# Antibody substitutions against an XRE-family helix-turn-helix domain

The binder covers a patch of helices and connecting loops where acidic, basic and hydrophobic side chains lie close together. This surface belongs to the XRE-family helix-turn-helix domain of a DNA-binding transcriptional regulator from Eubacteriales.

Target sequence: MNNFYDNVGARIRDLRETNRYTREQLSELAEISPKFLYEIETGKKGFSADTLYRIAKSLAVSSEYILSGNNQYIYDGKVINTLNLFNNSQVVKIEELLKLIYEIII

Starting antibody Fv: VH: EVQLVESGGGLVQPGGSLRLSCAASGFTFSDHNMHWVRQAPGKGLEWVGWIYPSSGDTNYADSVKGRFTISADTSKNTAYLQMNSLRAEDTAVYYCARRPAFSPYSLLPRVYLDYWGQGTLVTVSS VL: DIQMTQSPSSLSASVGDRVTITCRASQDVRVYLAWYQQKPGKAPKLLIYSASSLQSGVPSRFSGSGSGTDFTLTISSLQPEDFATYYCQQGFSSPWTFGQGTKVEIK

Folding the sequences together gives this model.
Amino acid sequence: MNNFYDNVGARIRDLRETNRYTREQLSELAEISPKFLYEIETGKKGFSADTLYRIAKSLAVSSEYILSGNNQYIYDGKVINTLNLFNNSQVVKIEELLKLIYEIII
Amino acid sequence: EVQLVESGGGLVQPGGSLRLSCAASGFTFSDHNMHWVRQAPGKGLEWVGWIYPSSGDTNYADSVKGRFTISADTSKNTAYLQMNSLRAEDTAVYYCARRPAFSPYSLLPRVYLDYWGQGTLVTVSS
Amino acid sequence: DIQMTQSPSSLSASVGDRVTITCRASQDVRVYLAWYQQKPGKAPKLLIYSASSLQSGVPSRFSGSGSGTDFTLTISSLQPEDFATYYCQQGFSSPWTFGQGTKVEIK
Repeated sequence: MNNFYDNVGARIRDLRETNRYTREQLSELAEISPKFLYEIETGKKGFSADTLYRIAKSLAVSSEYILSGNNQYIYDGKVINTLNLFNNSQVVKIEELLKLIYEIII
Repeated sequence: EVQLVESGGGLVQPGGSLRLSCAASGFTFSDHNMHWVRQAPGKGLEWVGWIYPSSGDTNYADSVKGRFTISADTSKNTAYLQMNSLRAEDTAVYYCARRPAFSPYSLLPRVYLDYWGQGTLVTVSS
Repeated sequence: DIQMTQSPSSLSASVGDRVTITCRASQDVRVYLAWYQQKPGKAPKLLIYSASSLQSGVPSRFSGSGSGTDFTLTISSLQPEDFATYYCQQGFSSPWTFGQGTKVEIK
């Protein structure tokens, strides 16, 4: 039993519904048919990297999240480039600071 | 230079069949959704359907679903519209048109038709 | 299906006039609206995409505005070559739908 396509399809459906898109809307944005999107969401068909890329961009999430379910958010490249200026010991401290900031802001 | 040239229009009786061609040049044909849009005489524009030639994925308007089939031959850079079970209300000028290719650099989805052919007239009459 | 309604259906104007055409969607289409120009016997030509972006090669006297359900095409100073029929089109949801058209005629 192959749970991979079932899980990927369910994540796409959940993301689509969270964004309040119908299948007719997401399929237009991703340049695929509503029928193909339905087959993807129900795990009935696999899809190419091209299709994955279109869906991920249309839903504003990483392809990694769609494939694996990892809860990472897409960040601006400027933020990532700034983080890359720090060495490993500094990154540990930055992580602790970001966690503290998150607890304060929420 | 992007060019789209439709051909194959003509007079056909109700219940008949006709195949239209859209010959494309000046761009990477397989990267673009190719659309068919029709215009009844003196009327507005009606979307008919599209094909993505790289995958063969298609979508159709409800008014033509089951009667019309869109296909493509990437070796000839040509899209086709096979029209079966034709009705008087199918009488129109049929245009093929190109959707801009999906772009990783576009901030917004490109949901419009940037190049159109000249059209070919289909008349369904007894 | 999302219905697109244009106003007016036709208008008469003189060269140099400011012309405004409106398009109303029956549902929110965000900014996914295009405007086309069609002259008699010719194919439509794209003027405006994404509600307000000017297509390459289109004169700057054409402009588009709006979002959601209400959109406007403006010709700031009408020229002889602008007498044509104009169509709006939504691309937010399948099926794509067009307005019924607005014919711009010489007064």

Binder residues are marked HC (heavy chain) or LC (light chain), and unmarked residues are the target's. Numbering is sequential along each chain. All structures are computed models, and all binding effects are predicted from them rather than measured. Each candidate is compared with the parent, the best design so far.

## 1. HC Asn59Lys/LC Phe92Tyr

Q: HC Asn59 in CDR-H2 grazes Ser33 and Pro34, while LC Phe92 in CDR-L3 rests against Gln25. Does HC Asn59Lys/LC Phe92Tyr leave less predicted affinity than the parent has?

A: Yes, far less. No reliable binding pose emerges, so contacts cannot show which substitution is responsible. The parent stays.

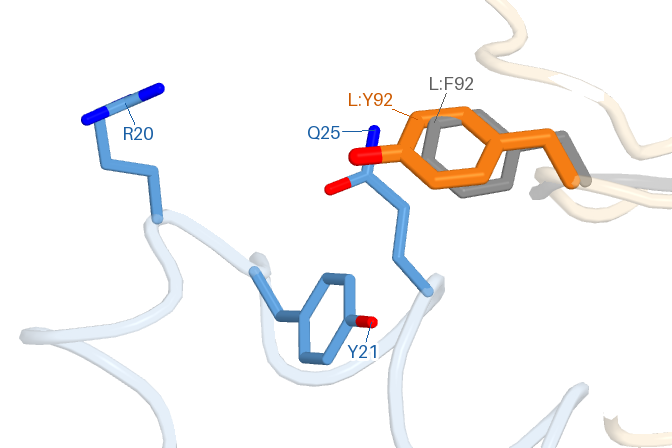
LC Phe92Tyr beside Arg20, Tyr21 and Gln25, with the old side chain gray, the new one orange and target residues blue. Only one of the repeated predictions is pictured each time, with dashes for its possible hydrogen bonds; the text goes by what most predictions agree on, which may be fewer bonds.

## 2. LC Gly91Ala

Q: LC Gly91 in CDR-L3 just reaches Glu28. Is LC Gly91Ala estimated to strengthen, weaken or preserve binding?

A: It weakens binding greatly, by this estimate, and is dropped. The model cannot place the antibody confidently. Since only a methyl group is added, the loop may depend on glycine's backbone freedom.

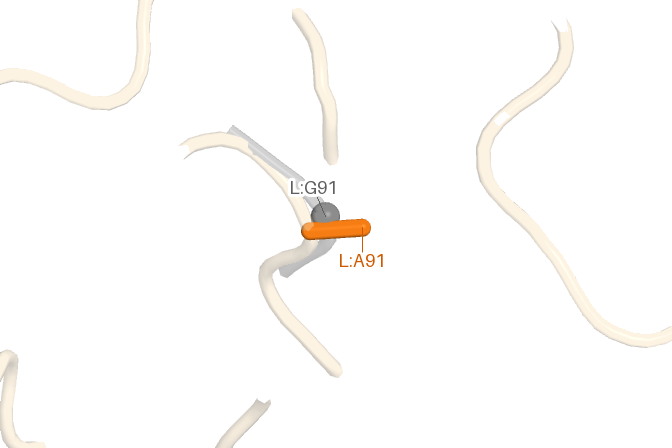
LC Gly91Ala, with no target residue near enough to draw.

## 3. HC Thr58Asp/LC Tyr32Trp/LC Gly91His

Q: HC Thr58 in CDR-H2 brushes Ser33, LC Tyr32 in CDR-L1 lies against Leu29, and LC Gly91 grazes Glu28. With these substitutions, is predicted binding up, down or flat?

A: Down sharply, with no dependable pose, so the parent stays. Losing the glycine again could be enough, though the effects are not separated.

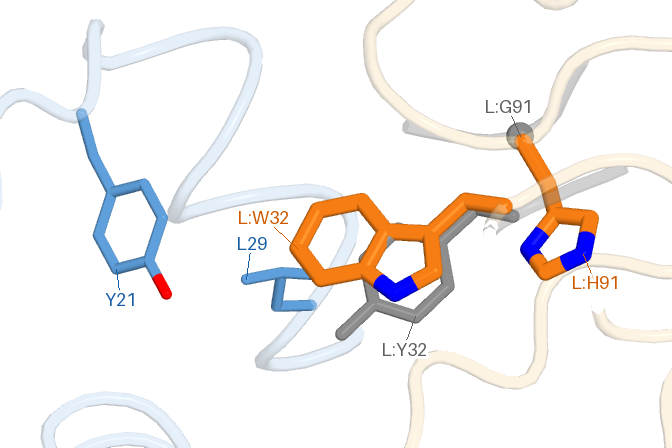
LC Tyr32Trp/LC Gly91His near Tyr21 and Leu29, overlaid on the parent's pose.

## 4. LC Trp96Lys

Q: LC Trp96 in CDR-L3 packs against Glu28 and hydrogen-bonds to it. What is the expected effect of LC Trp96Lys?

A: It is expected to enhance binding greatly, and this candidate becomes the parent. The lysine keeps the packing and forms a salt bridge with Glu28, while HC Arg99 gives up its own bridge to that residue. HC Trp50 gains a hydrogen bond to Glu28 and joins HC Asn33 against Glu31, although heavy-chain packing on Phe36 and Tyr53 is lost. A flexible, positive side chain probably suits this carboxylate better than a neutral indole.

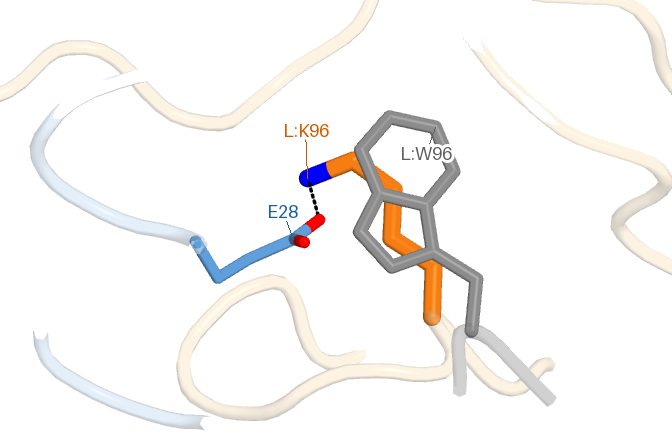
LC Trp96Lys beside Glu28.

## 5. HC Arg99Glu

Q: HC Arg99 in CDR-H3 hydrogen-bonds to the backbone of Glu28 and Leu29, and meets Glu31 through packing and a salt bridge. Does HC Arg99Glu retain, exceed or fall short of the parent's predicted binding?

A: It falls far short and is discarded. No convincing pose is found. Glutamate probably repels Glu31, and it cannot donate hydrogen bonds to backbone carbonyls.

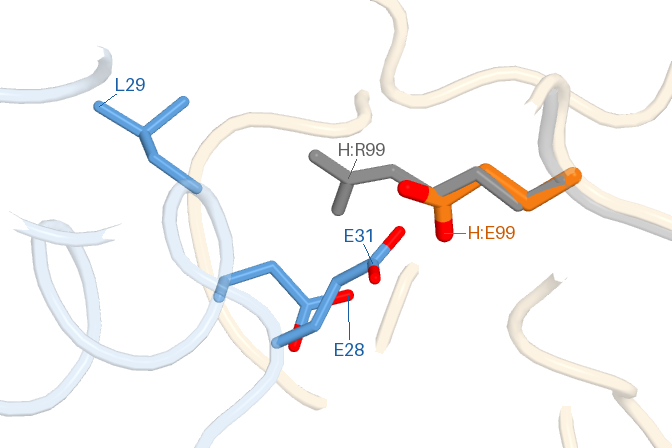
HC Arg99Glu near Glu28, Leu29 and Glu31, overlaid on the parent's pose.

## 6. HC Tyr52Phe/LC Tyr32Gly/LC Phe92Leu

Q: HC Tyr52 in CDR-H2 contacts Glu31, Asp50 and Arg54, hydrogen-bonding to Asp50. LC Tyr32 touches Leu29, and LC Phe92 covers Tyr21, Gln25 and Leu29. Does this candidate have less predicted affinity than the parent?

A: Yes, much less, and the parent stays. The pose is uncertain, but removing a hydrogen-bonding hydroxyl and two aromatic rings plausibly costs both polar contact and packing.

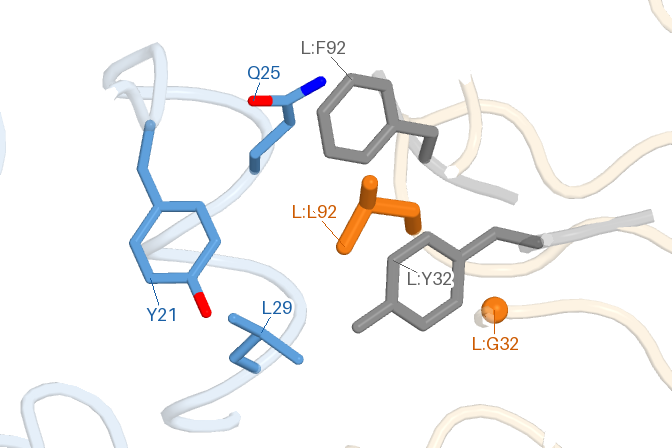
LC Tyr32Gly/LC Phe92Leu near Tyr21, Gln25 and Leu29.

## 7. HC Phe102Met/HC Ser106Tyr

Q: In CDR-H3, HC Phe102 sits against Ala30, Glu31, Tyr53, Arg54 and Lys57, and HC Ser106 makes a backbone hydrogen bond to Lys57. Do these substitutions strengthen, weaken or preserve modelled binding?

A: They strengthen it, and both are carried forward. The methionine keeps contact with Tyr53, Arg54 and Lys57, and the new tyrosine keeps the backbone bond. Flexible methionine may fit better, but no added contact explains the gain, and neither substitution is tested alone.

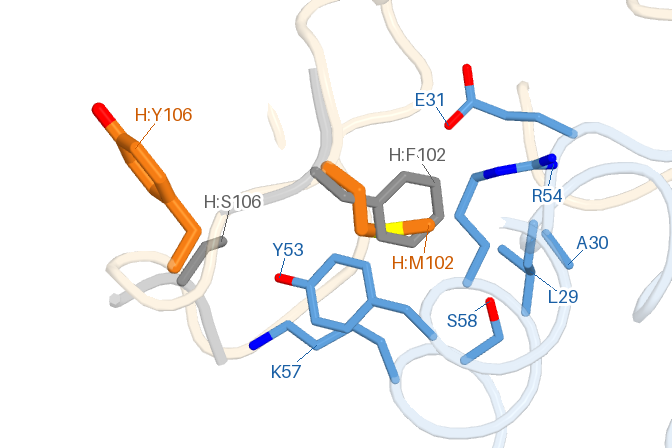
HC Phe102Met/HC Ser106Tyr near Glu31, Tyr53, Arg54 and Lys57.

## 8. HC Thr58His/HC Asn59Tyr/LC Phe92Tyr

Q: HC Thr58 and HC Asn59 skim Ser33 and Pro34 respectively, while LC Phe92 covers Tyr21, Gln25 and Leu29. Is this candidate's predicted binding up, down or flat?

A: Roughly flat, so the parent stays. HC Tyr59 packs against Ser33 and Pro34, LC Tyr92 adds a hydrogen bond to Gln25, and HC His58 remains peripheral. Losses elsewhere, including the backbone bond from HC Ser103 to Lys57, may offset these gains.

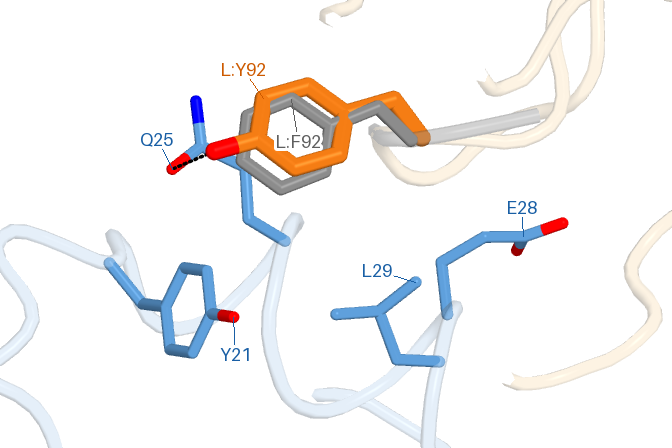
LC Phe92Tyr near Tyr21, Gln25, Glu28 and Leu29.

## 9. HC Arg99Phe

Q: HC Arg99 still pairs with Glu31 and bonds to the backbone of Glu28 and Leu29. What effect is expected from HC Arg99Phe?

A: It is expected to diminish binding and is not kept. The ring lies against Glu31 but makes neither the salt bridge nor the hydrogen bonds. New bonds from HC Asn33 to Glu31 and Arg54 apparently fail to compensate.

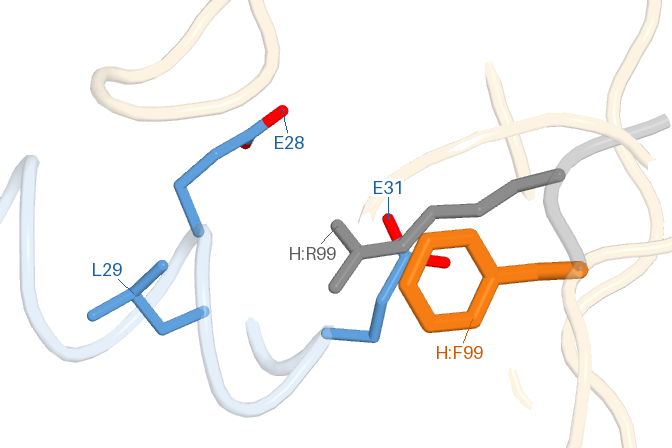
HC Arg99Phe near Glu28, Leu29 and Glu31.

## 10. HC Pro104Lys/LC Gly91Gln

Q: HC Pro104 in CDR-H3 lightly touches Tyr53 and Lys57, and LC Gly91 grazes Glu28 and Leu29. Does this candidate retain, exceed or fall short of the parent's computed binding?

A: It falls short, and the parent stays. The lysine makes a backbone hydrogen bond to Tyr53, but the glutamine finds no lasting partner, and HC Trp50 and HC Asp57 each lose a contact with Ser33. Replacing proline and glycine may reshape the loops.

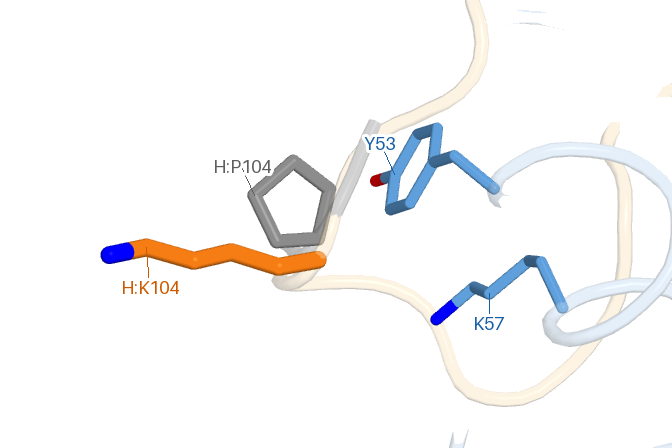
HC Pro104Lys near Tyr53 and Lys57.

## 11. HC Met102Phe/LC Lys96Trp

Q: HC Met102 rests on Tyr53, Arg54 and Lys57, and LC Lys96 forms a salt bridge with Glu28. Does restoring both starting residues leave less predicted affinity?

A: Yes, far less, so neither is restored. The phenylalanine touches Glu31 in place of Tyr53, and the tryptophan trades the salt bridge for a hydrogen bond. HC Arg99 bridges to Glu28 again, yet candidate 4 suggests that losing the lysine explains much of the drop.

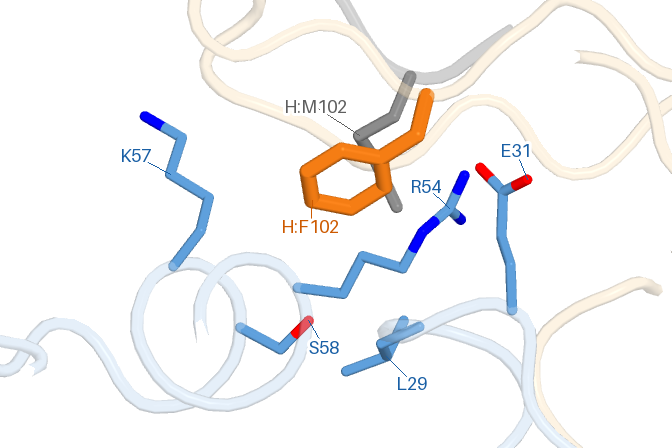
HC Met102Phe near Glu31, Arg54 and Lys57, with the parent overlaid on the candidate's pose.

## 12. LC Tyr32Phe/LC Ser93Lys

Q: LC Tyr32 lies against Leu29, and LC Ser93 in CDR-L3 brushes Glu24, Gln25 and Glu28. Are these substitutions estimated to strengthen, weaken or preserve binding?

A: They weaken it, by this estimate, and are dropped. The phenylalanine still meets Leu29, and the lysine packs against Glu24 and Gln25 without a salt bridge. HC Ser103 loses its backbone bond to Lys57, but the local contacts do not explain the decline.

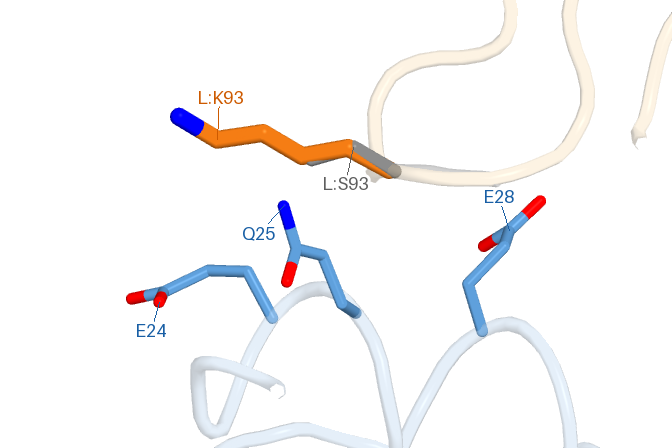
LC Ser93Lys near Glu24, Gln25 and Glu28, with the parent overlaid on the candidate's pose.

## 13. HC Tyr106Met/LC Phe92Val

Q: HC Tyr106 makes a backbone hydrogen bond to Lys57, and LC Phe92 spans Tyr21, Gln25 and Leu29. After these substitutions, is predicted binding up, down or flat?

A: Down, and the parent stays. The methionine preserves the backbone bond, but the valine reaches only Gln25. Lost packing against Tyr21 and Leu29 is a likely contributor, though it is not isolated.

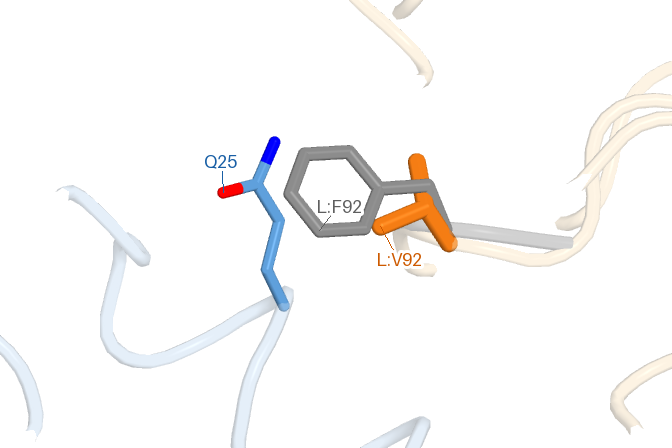
LC Phe92Val beside Gln25, with the parent overlaid on the candidate's pose.

## 14. HC Tyr52Arg/HC Val111Pro/LC Tyr32Trp

Q: HC Tyr52 contacts Glu31 and hydrogen-bonds to Asp50 and Arg54. HC Val111 in CDR-H3 grazes Leu29, against which LC Tyr32 packs. What effect is expected from these substitutions?

A: They are expected to enhance binding, and this candidate becomes the parent. The arginine forms salt bridges with Glu31 and Asp50, despite lying against the positive Arg54. The tryptophan keeps the Leu29 contact, and the proline skims Glu28 and Leu29. The paired bridges plausibly help, but any of the substitutions may contribute.

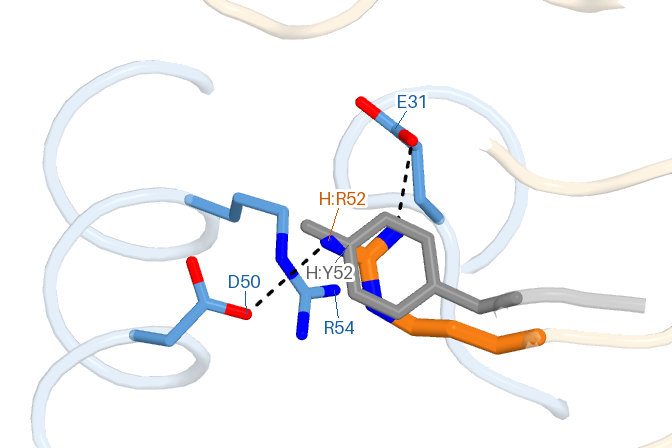
HC Tyr52Arg near Glu31, Asp50 and Arg54.

## 15. HC Arg52Lys

Q: HC Arg52 bridges Glu31 and Asp50 beside Arg54. Does HC Arg52Lys retain, exceed or fall short of the parent's predicted binding?

A: It falls short and is not kept. The lysine bridges only to Asp50 while remaining near Arg54, and LC Ser94 loses its backbone bond to Glu24. Arginine's broader charged group probably spans the two acids better.

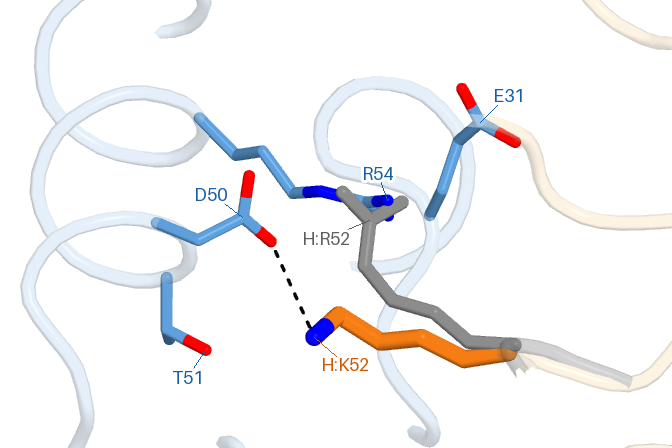
HC Arg52Lys near Glu31, Asp50 and Arg54, with the parent overlaid on the candidate's pose.

## What the target wants

The best design is candidate 14, predicted to bind far better than the start. It carries HC Tyr52Arg/Phe102Met/Ser106Tyr/Val111Pro and LC Tyr32Trp/Trp96Lys.

Final sequence: VH: EVQLVESGGGLVQPGGSLRLSCAASGFTFSDHNMHWVRQAPGKGLEWVGWIRPSSGDTNYADSVKGRFTISADTSKNTAYLQMNSLRAEDTAVYYCARRPAMSPYYLLPRPYLDYWGQGTLVTVSS VL: DIQMTQSPSSLSASVGDRVTITCRASQDVRVWLAWYQQKPGKAPKLLIYSASSLQSGVPSRFSGSGSGTDFTLTISSLQPEDFATYYCQQGFSSPKTFGQGTKVEIK

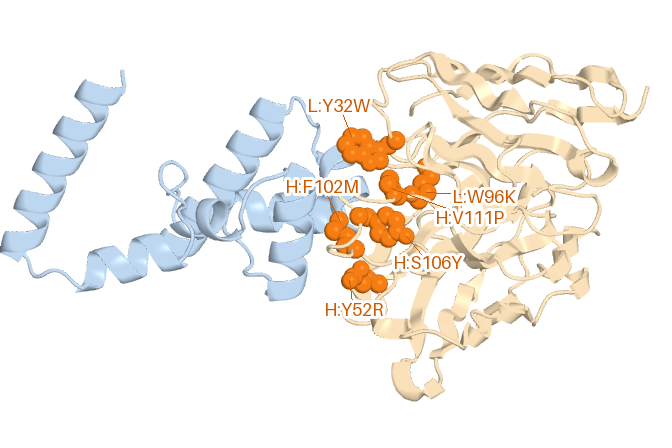
The final complex, with the target pale blue, the binder pale orange and side chains that differ from the start as orange spheres.

The predictions favor positive side chains placed to pair with the target's acids: LC Lys96 with Glu28, HC Arg99 with Glu31 and the nearby backbone, and HC Arg52 with both Glu31 and Asp50. Charge alone seems insufficient, since candidates adding lysine at HC 59, HC 104 or LC 93 lose ground, each alongside another substitution.

Around these pairs, the favored design has aromatic residues at LC 32 and LC 92 covering Leu29, Tyr21 and Gln25. HC Trp50 and HC Asp57 hold the region around Ser33, while HC Met102 lies along Arg54 and Lys57 and the neighboring CDR-H3 backbone bonds to Lys57.

The predictions argue against replacing LC Gly91, removing the charge at HC 99 or LC 96, and swapping HC Arg52 for lysine. Less directly, they also argue against shrinking the light-chain aromatics over Leu29.